The target was the SHOCT domain-containing protein of Bifidobacterium fermentum.

Target sequence: MKRSVREDVVDALKPHKVNWSNKQTLLNLSESLSSNETVTALEYVRCHKDGGYLSLSNQRILFTGMAISISLSAMRISIPISTITSVDIRGRLLRSLYISTAGQSYEFTSLSESFAQCIVNAVSEHVPQTSSGPIDSADRLLKLKQLLDAGVLTQGEYEAKASVLKSAL

Starting nanobody, numbered sequentially along the chain: QVQLQESGGGLVQAGGSLRLSCAASGTDFSLATLGWYRQAPGKEREFVATIDRGGFPDYADSVKGRFTISRDNAKNTVYLQMNSLKPEDTAVYYCAVADAPQGGEPYWGQGTQVTVSS

Co-folded model of the target and the binder:
Amino acid sequence: MKRSVREDVVDALKPHKVNWSNKQTLLNLSESLSSNETVTALEYVRCHKDGGYLSLSNQRILFTGMAISISLSAMRISIPISTITSVDIRGRLLRSLYISTAGQSYEFTSLSESFAQCIVNAVSEHVPQTSSGPIDSADRLLKLKQLLDAGVLTQGEYEAKASVLKSAL
Amino acid sequence: QVQLQESGGGLVQAGGSLRLSCAASGTDFSLATLGWYRQAPGKEREFVATIDRGGFPDYADSVKGRFTISRDNAKNTVYLQMNSLKPEDTAVYYCAVADAPQGGEPYWGQGTQVTVSS
Repeated sequence: MKRSVREDVVDALKPHKVNWSNKQTLLNLSESLSSNETVTALEYVRCHKDGGYLSLSNQRILFTGMAISISLSAMRISIPISTITSVDIRGRLLRSLYISTAGQSYEFTSLSESFAQCIVNAVSEHVPQTSSGPIDSADRLLKLKQLLDAGVLTQGEYEAKASVLKSAL
Repeated sequence: QVQLQESGGGLVQAGGSLRLSCAASGTDFSLATLGWYRQAPGKEREFVATIDRGGFPDYADSVKGRFTISRDNAKNTVYLQMNSLKPEDTAVYYCAVADAPQGGEPYWGQGTQVTVSS
């Protein structure tokens, strides 16, 4: 069967600069995707020393490192969205995306704000709104207090919700 | 080798305007994040503005609404339009380039002096 780059991958590249020298890498990406998987966003980024494509699909975040040769495997990272516990964006000149799972963390750099937001939005749709640290829990406790003061919550409702957030501190 | 050349600095009265330019050679801006930083005497270099490959700007709170960063990829040039200038804006302004394909540390220009008189 003839090898070809998938149409969804081509479509995800259209709004961005396309690096035609990377056809082998795009073929590798296309062949790693399942028939029920759709890539919705894709951008050239870096993972430490390796350049490659970071892809967002309906199922996962996938890094496909630049193909160097057929005999040397390019770096590949597959992060099912359902396993992601947190996502963070840091930096101004060198924007970094930090992704955490239960046993690993990942860093990708040099991505645009629009692509970073695509990733954050997709993960937020699958990850329950939970506290990941004391500062986030403190912000939510403050909002709960504001609702209590405004009369939206009873004292009992406030105390029940606050106890969950305090245990995450 | 990447070379960055700033221009457009000078002396201006408070309330006035300046436009800084930074032209680059030896790199392709289209995948880069571009920025402006400044350093006043006796202070650390501080962030002013960035604009990423998609054209999304970010600004320091102290300059929001007064400064506008822009890019022209065809000319490999980044601009900083500075309006409603204040004496507190007096500094050496540096352009910066972070190149996604190359990675590593950013490239910095030599700087251009901006002096705002009261």

All structures and outcomes here were predicted by computation, and none was verified by experiment.

## Candidate 1

The first replacement was D52->E in CDR2. Binder D52 formed a salt bridge with target R95, rested against S112 and hydrogen-bonded to the backbone of E113. Predicted affinity decreased sharply, so the starting design remained the reference, the best design so far. No reliable binding arrangement emerged. Glutamate kept the charge, but its extra methylene probably pushed the carboxylate out of position.

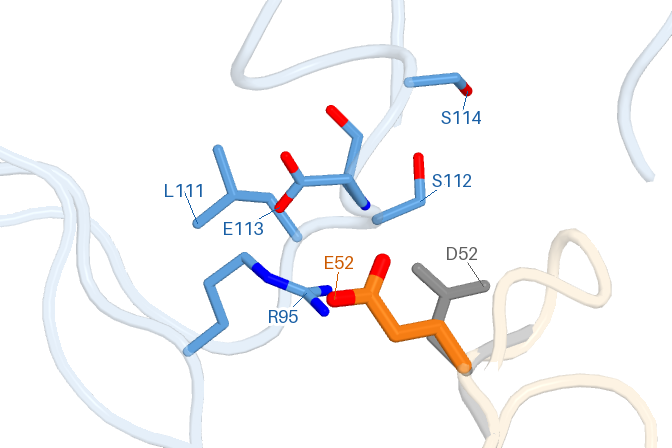
D52->E overlaid on the reference pose, with the old side chain gray, the new one orange, and target residues including R95, S112 and E113 blue. Dashes in these pictures mark polar contacts in a single prediction; the discussion ignores those that don't recur across predictions.

## Candidate 2

R53->E changed the neighboring CDR2 residue, which touched target E43 and hydrogen-bonded to the backbones of Y44 and S110. This was computed to be strongly unfavorable, and the binder could not be placed with confidence. Glutamate could not donate those hydrogen bonds and was probably repelled by E43.

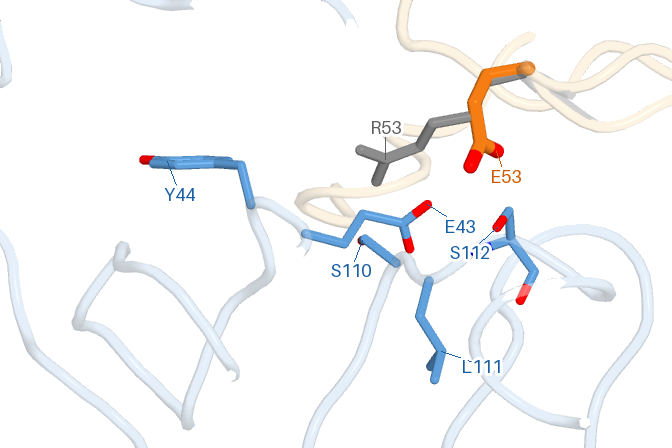
R53->E on the reference pose, near target E43, Y44 and S110.

## Candidate 3

D52->W and D58->Y replaced the CDR2 aspartates that paired with target R95 and R92, respectively. The modelled interface deteriorated severely, leaving no trustworthy contacts. Exchanging two salt bridges for bulky neutral rings was a plausible cause, though the two effects could not be separated.

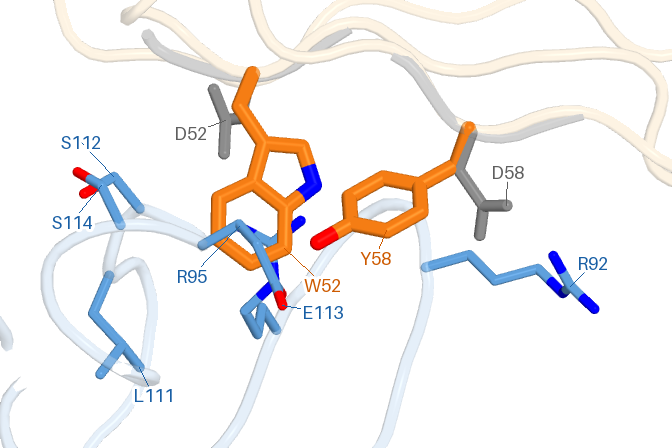
D52->W and D58->Y on the reference pose, with target R92, R95 and E113.

## Candidate 4

L31->I in CDR1 was combined with P101->M in CDR3. Binder L31 had no consistent partner, while P101 made a backbone hydrogen bond to target R46. Predicted affinity increased, and this candidate became the reference.

I31 now met target H16, and M101 lay against target Y44. Binder A100 also reached Y44 and took over the backbone bond to R46. Added nonpolar contact with the two rings probably helped, but neither replacement could be credited alone.

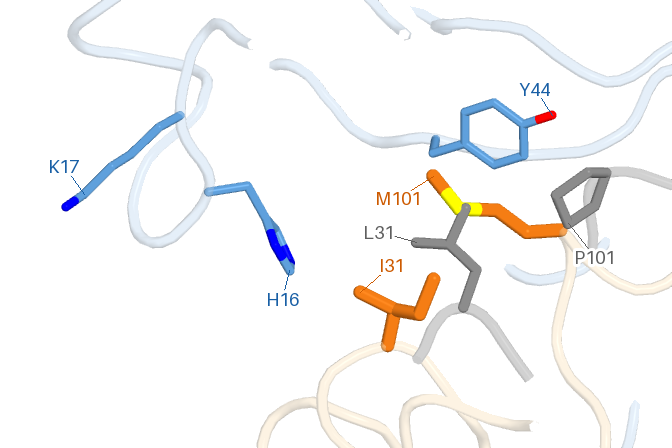
L31->I and P101->M beside target H16, K17 and Y44.

## Candidate 5

D52->N altered the partner of target R95, and A100->L enlarged a CDR3 residue that touched target Y44 and V45 and bonded through its backbone to R46. The pair was computed to be highly unfavorable, with no dependable complex. The lost charge, crowding by leucine, or both could have been responsible.

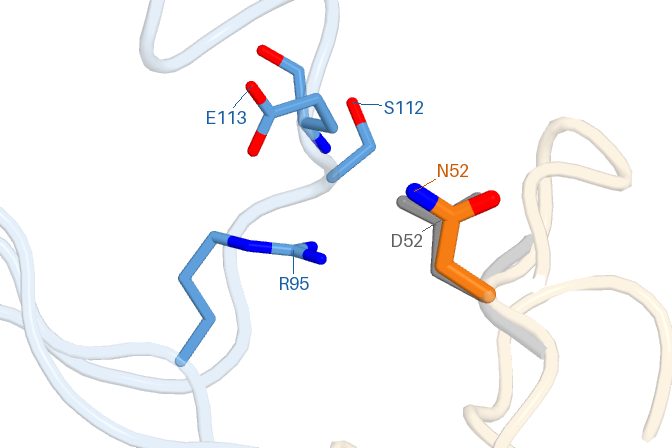
D52->N on the reference pose, with target R95, S112 and E113.

## Candidate 6

R53->L came with M101->W. In the reference, R53 formed a salt bridge with target E43, touched S112 and bonded to the target backbone, while M101 leaned on target Y44. Predicted affinity decreased steeply, and the binding mode became uncertain. Leucine lacked arginine's polar groups, and tryptophan may have been too large.

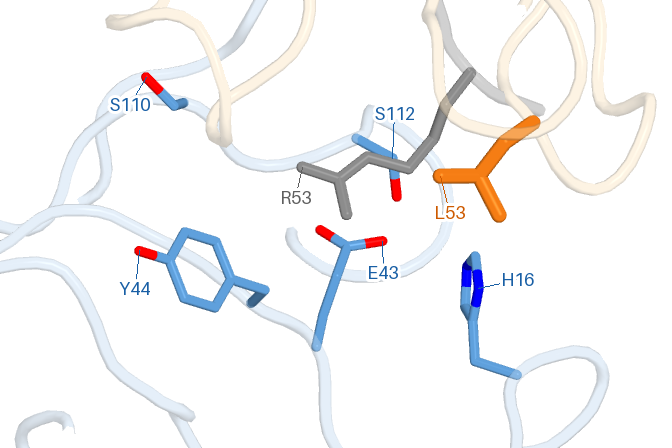
R53->L among target E43, Y44, S110 and S112.

## Candidate 7

T50->Q changed a CDR2 residue lying against target R92 and L93, and R53->E reversed the charge facing target E43. The modelled interface deteriorated greatly, and no credible arrangement remained. R53->E alone had been similarly damaging in candidate 2, so little could be learned about glutamine at position 50.

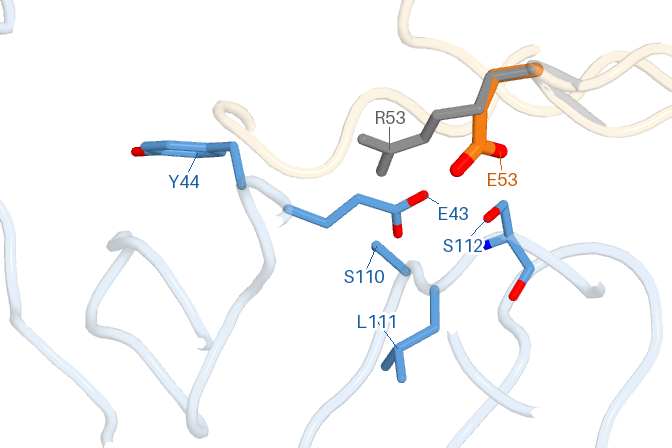
R53->E overlaid on the reference, beside target E43, Y44 and S110.

## Candidate 8

A100->P replaced the CDR3 alanine next to target Y44, V45 and R46. It was computed to be favorable and was carried into the new reference.

P100 retained those contacts, including the backbone bond to R46, and added target S110; binder I31 also gained contact with Y44. The compact ring probably filled spare room, and its restricted backbone may have steadied the loop.

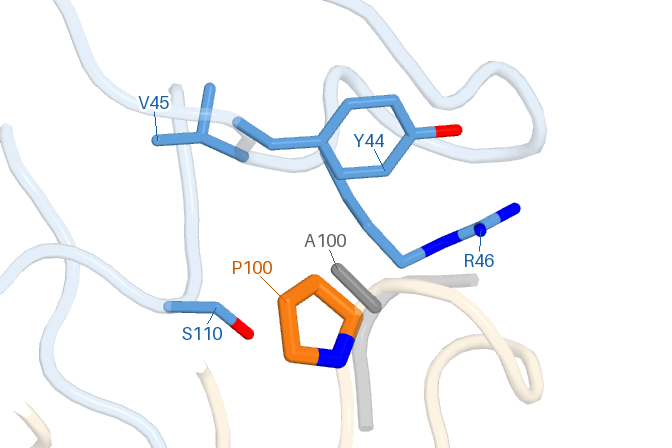
A100->P with target Y44, V45, R46 and S110.

## Candidate 9

F56->I replaced a CDR2 aromatic residue resting on target E113. Predicted affinity was essentially unchanged, and the reference stood. Isoleucine touched E113 too, suggesting that this contact did not require a ring.

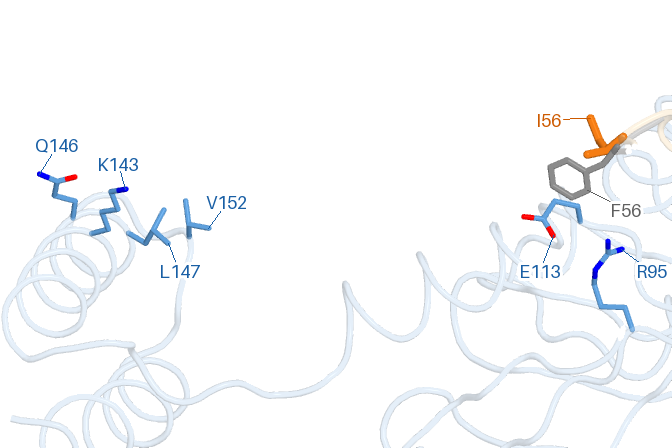
F56->I near target R95 and E113.

## Candidate 10

L34->I in CDR1 accompanied G104->L in CDR3. L34 only grazed target L93, as G104 did target R46 and L94. The modelled interface was about as good as before, and neither replacement was kept.

I34 stayed marginal. L104 settled against target R46, H48 and T109, but binder I31 lost its contact with Y44, so gain and loss may have cancelled.

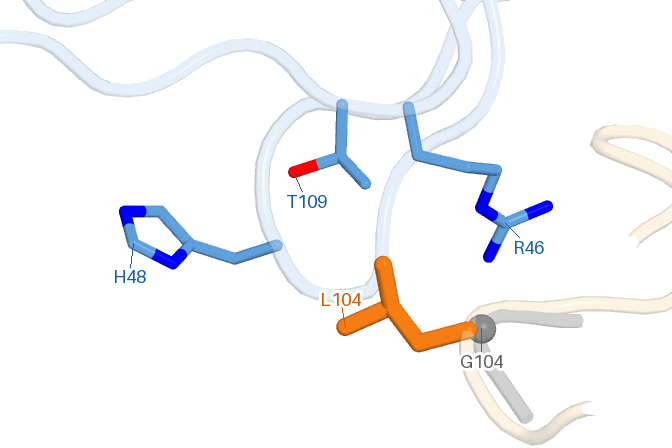
G104->L beside target R46, H48 and T109.

## Candidate 11

I31->R and P100->T changed two binder residues touching target Y44, with P100 also contacting V45, R46 and S110. Predicted affinity decreased greatly, and the binder's position was unresolved. More polar side chains may have suited this patch poorly, or the loop may have needed proline's rigidity.

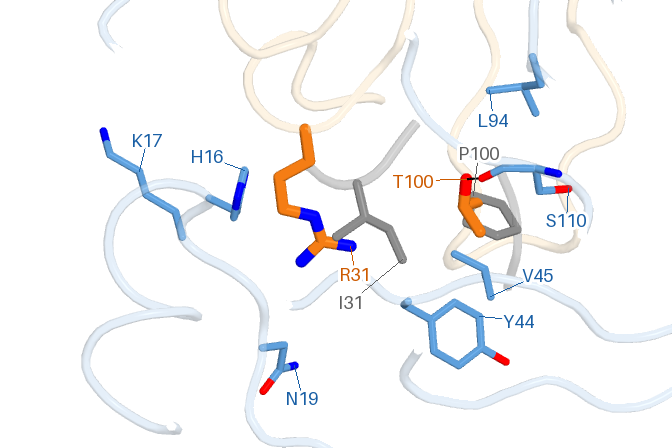
I31->R and P100->T around target H16, Y44, V45 and S110.

## Candidate 12

G35->L added a side chain where CDR1 brushed target L93, and P100->I replaced the proline against target Y44 and V45. The combination was computed to be very unfavorable and gave no convincing complex. Leucine might not have fitted in glycine's place, and branched isoleucine could have distorted CDR3.

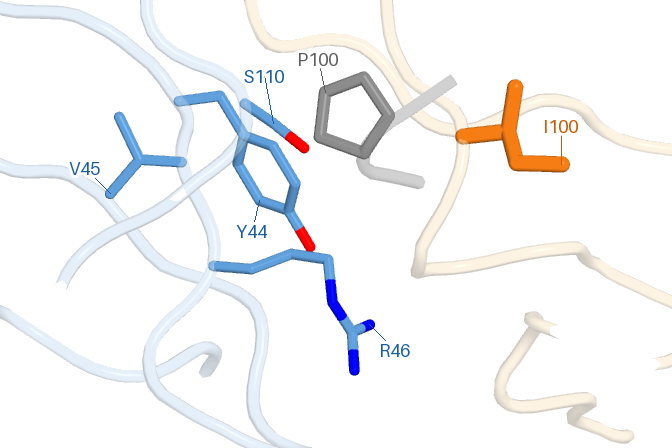
P100->I with target Y44, V45, R46 and S110.

## Candidate 13

R53->L, now alone, replaced the arginine that paired with target E43 and bonded to the backbones of Y44 and S110. The modelled interface deteriorated, and the reference was retained.

L53 still touched target E43 and S112, but the salt bridge and hydrogen bonds were gone, which likely explained the decline. Elsewhere, binder W108 reached target L93 and I31 left Y44. The steeper fall in candidate 6 hinted at a further cost from M101->W, although the references differed.

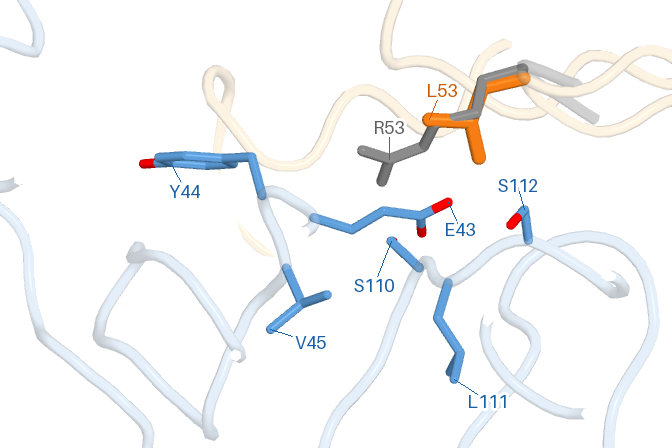
R53->L beside target E43, Y44, S110 and S112.

## Candidate 14

D52->S and R53->S shortened the CDR2 partners of target R95 and E43. Predicted affinity decreased drastically, and no reliable contacts could be assigned. The serines could form neither salt bridge and were probably too short to preserve the hydrogen-bond network.

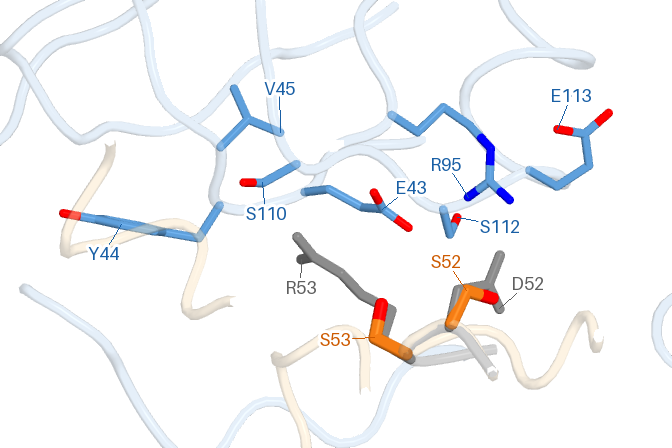
D52->S and R53->S on the reference pose, with target E43, R95 and S112.

## Candidate 15

S30->D in CDR1 was paired with G104->N in CDR3. S30 had only slight contact with target K17, and G104 with target R46 and L94. The modelled interface improved, and both replacements entered the reference.

N104 hydrogen-bonded to target R46 and the backbone of H48, whereas D30 merely skimmed target P15. Binder D28 gained contact with K17, and binder A98 lost contact with L94. The new hydrogen bonds offered a plausible explanation, but added negative charge near K17 might also have contributed.

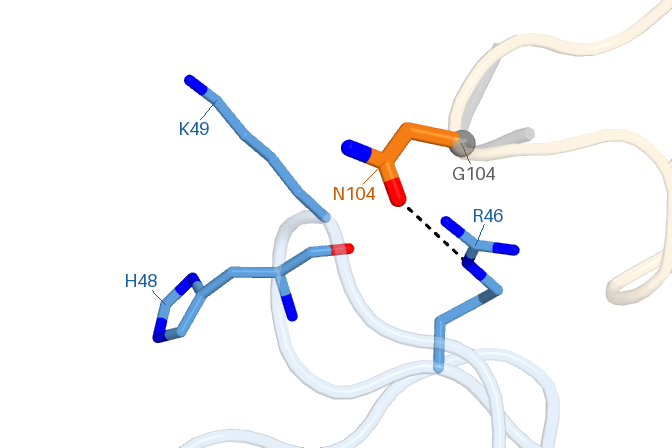
G104->N with target R46, H48 and K49.

## Candidate 16

D58->Q neutralized the CDR2 salt-bridge partner of target R92, and P106->V replaced a CDR3 residue lying on target L93. Predicted affinity stayed about level, so the reference did not change.

Q58 only brushed target G91, R92 and R95, while V106 contacted both L93 and L94. Binder N104 added packing against R46, and D28 lost it against K17. The extra CDR3 contact may have offset the missing salt bridge.

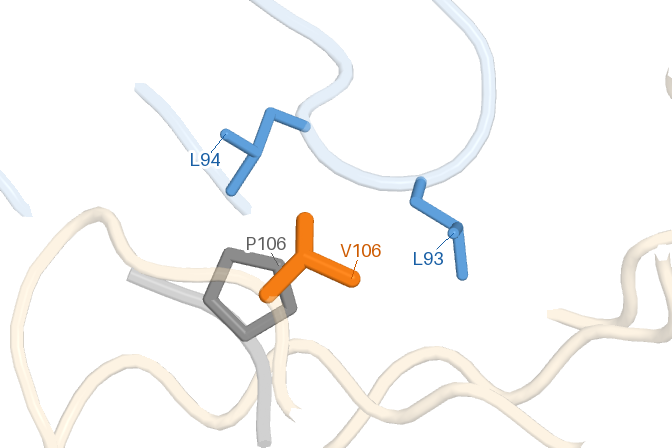
P106->V beside target L93 and L94.

## What the predictions favored

The best design was candidate 15, which carried S30->D, L31->I, A100->P, P101->M and G104->N. Its interface was modelled with confidence, and its predicted affinity was far above that of the start.

Final sequence: QVQLQESGGGLVQAGGSLRLSCAASGTDFDIATLGWYRQAPGKEREFVATIDRGGFPDYADSVKGRFTISRDNAKNTVYLQMNSLKPEDTAVYYCAVADPMQGNEPYWGQGTQVTVSS

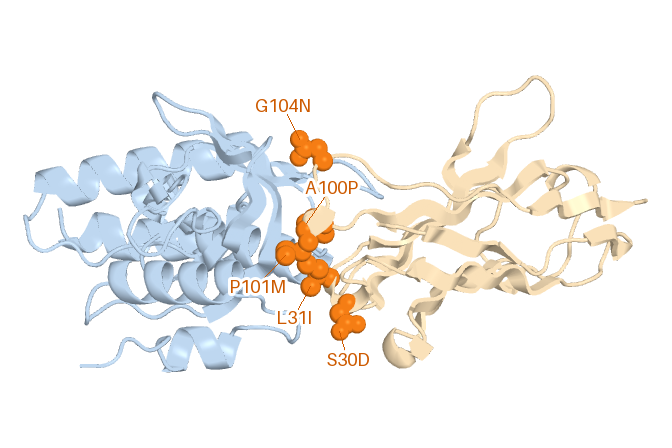
The whole final complex, with the target pale blue, the binder pale orange and side chains differing from the start as orange spheres.

The predictions favored a charged CDR2 anchor: aspartate at binder position 52 for target R95 and arginine at 53 for target E43, each also bonding to the target backbone. Every candidate that altered either fared worse. Position 56 accepted isoleucine, and 58 tolerated glutamine, at least alongside P106->V.

Around target Y44, the favored side chains were nonpolar: proline at 100, with isoleucine at 31 and methionine at 101 introduced together. At 104, hydrogen-bonding asparagine was favored in combination with D30, whereas the candidate bearing leucine brought no net gain. Binder T33, F47, T50, A96, A98 and P106 covered the target's R92 and L93, though none was varied alone.

The changes to avoid, by these predictions, were lengthening or neutralizing D52 and removing or reversing the charge of R53. Leucine, isoleucine and threonine at 100 also looked risky, but each had appeared only with a second replacement.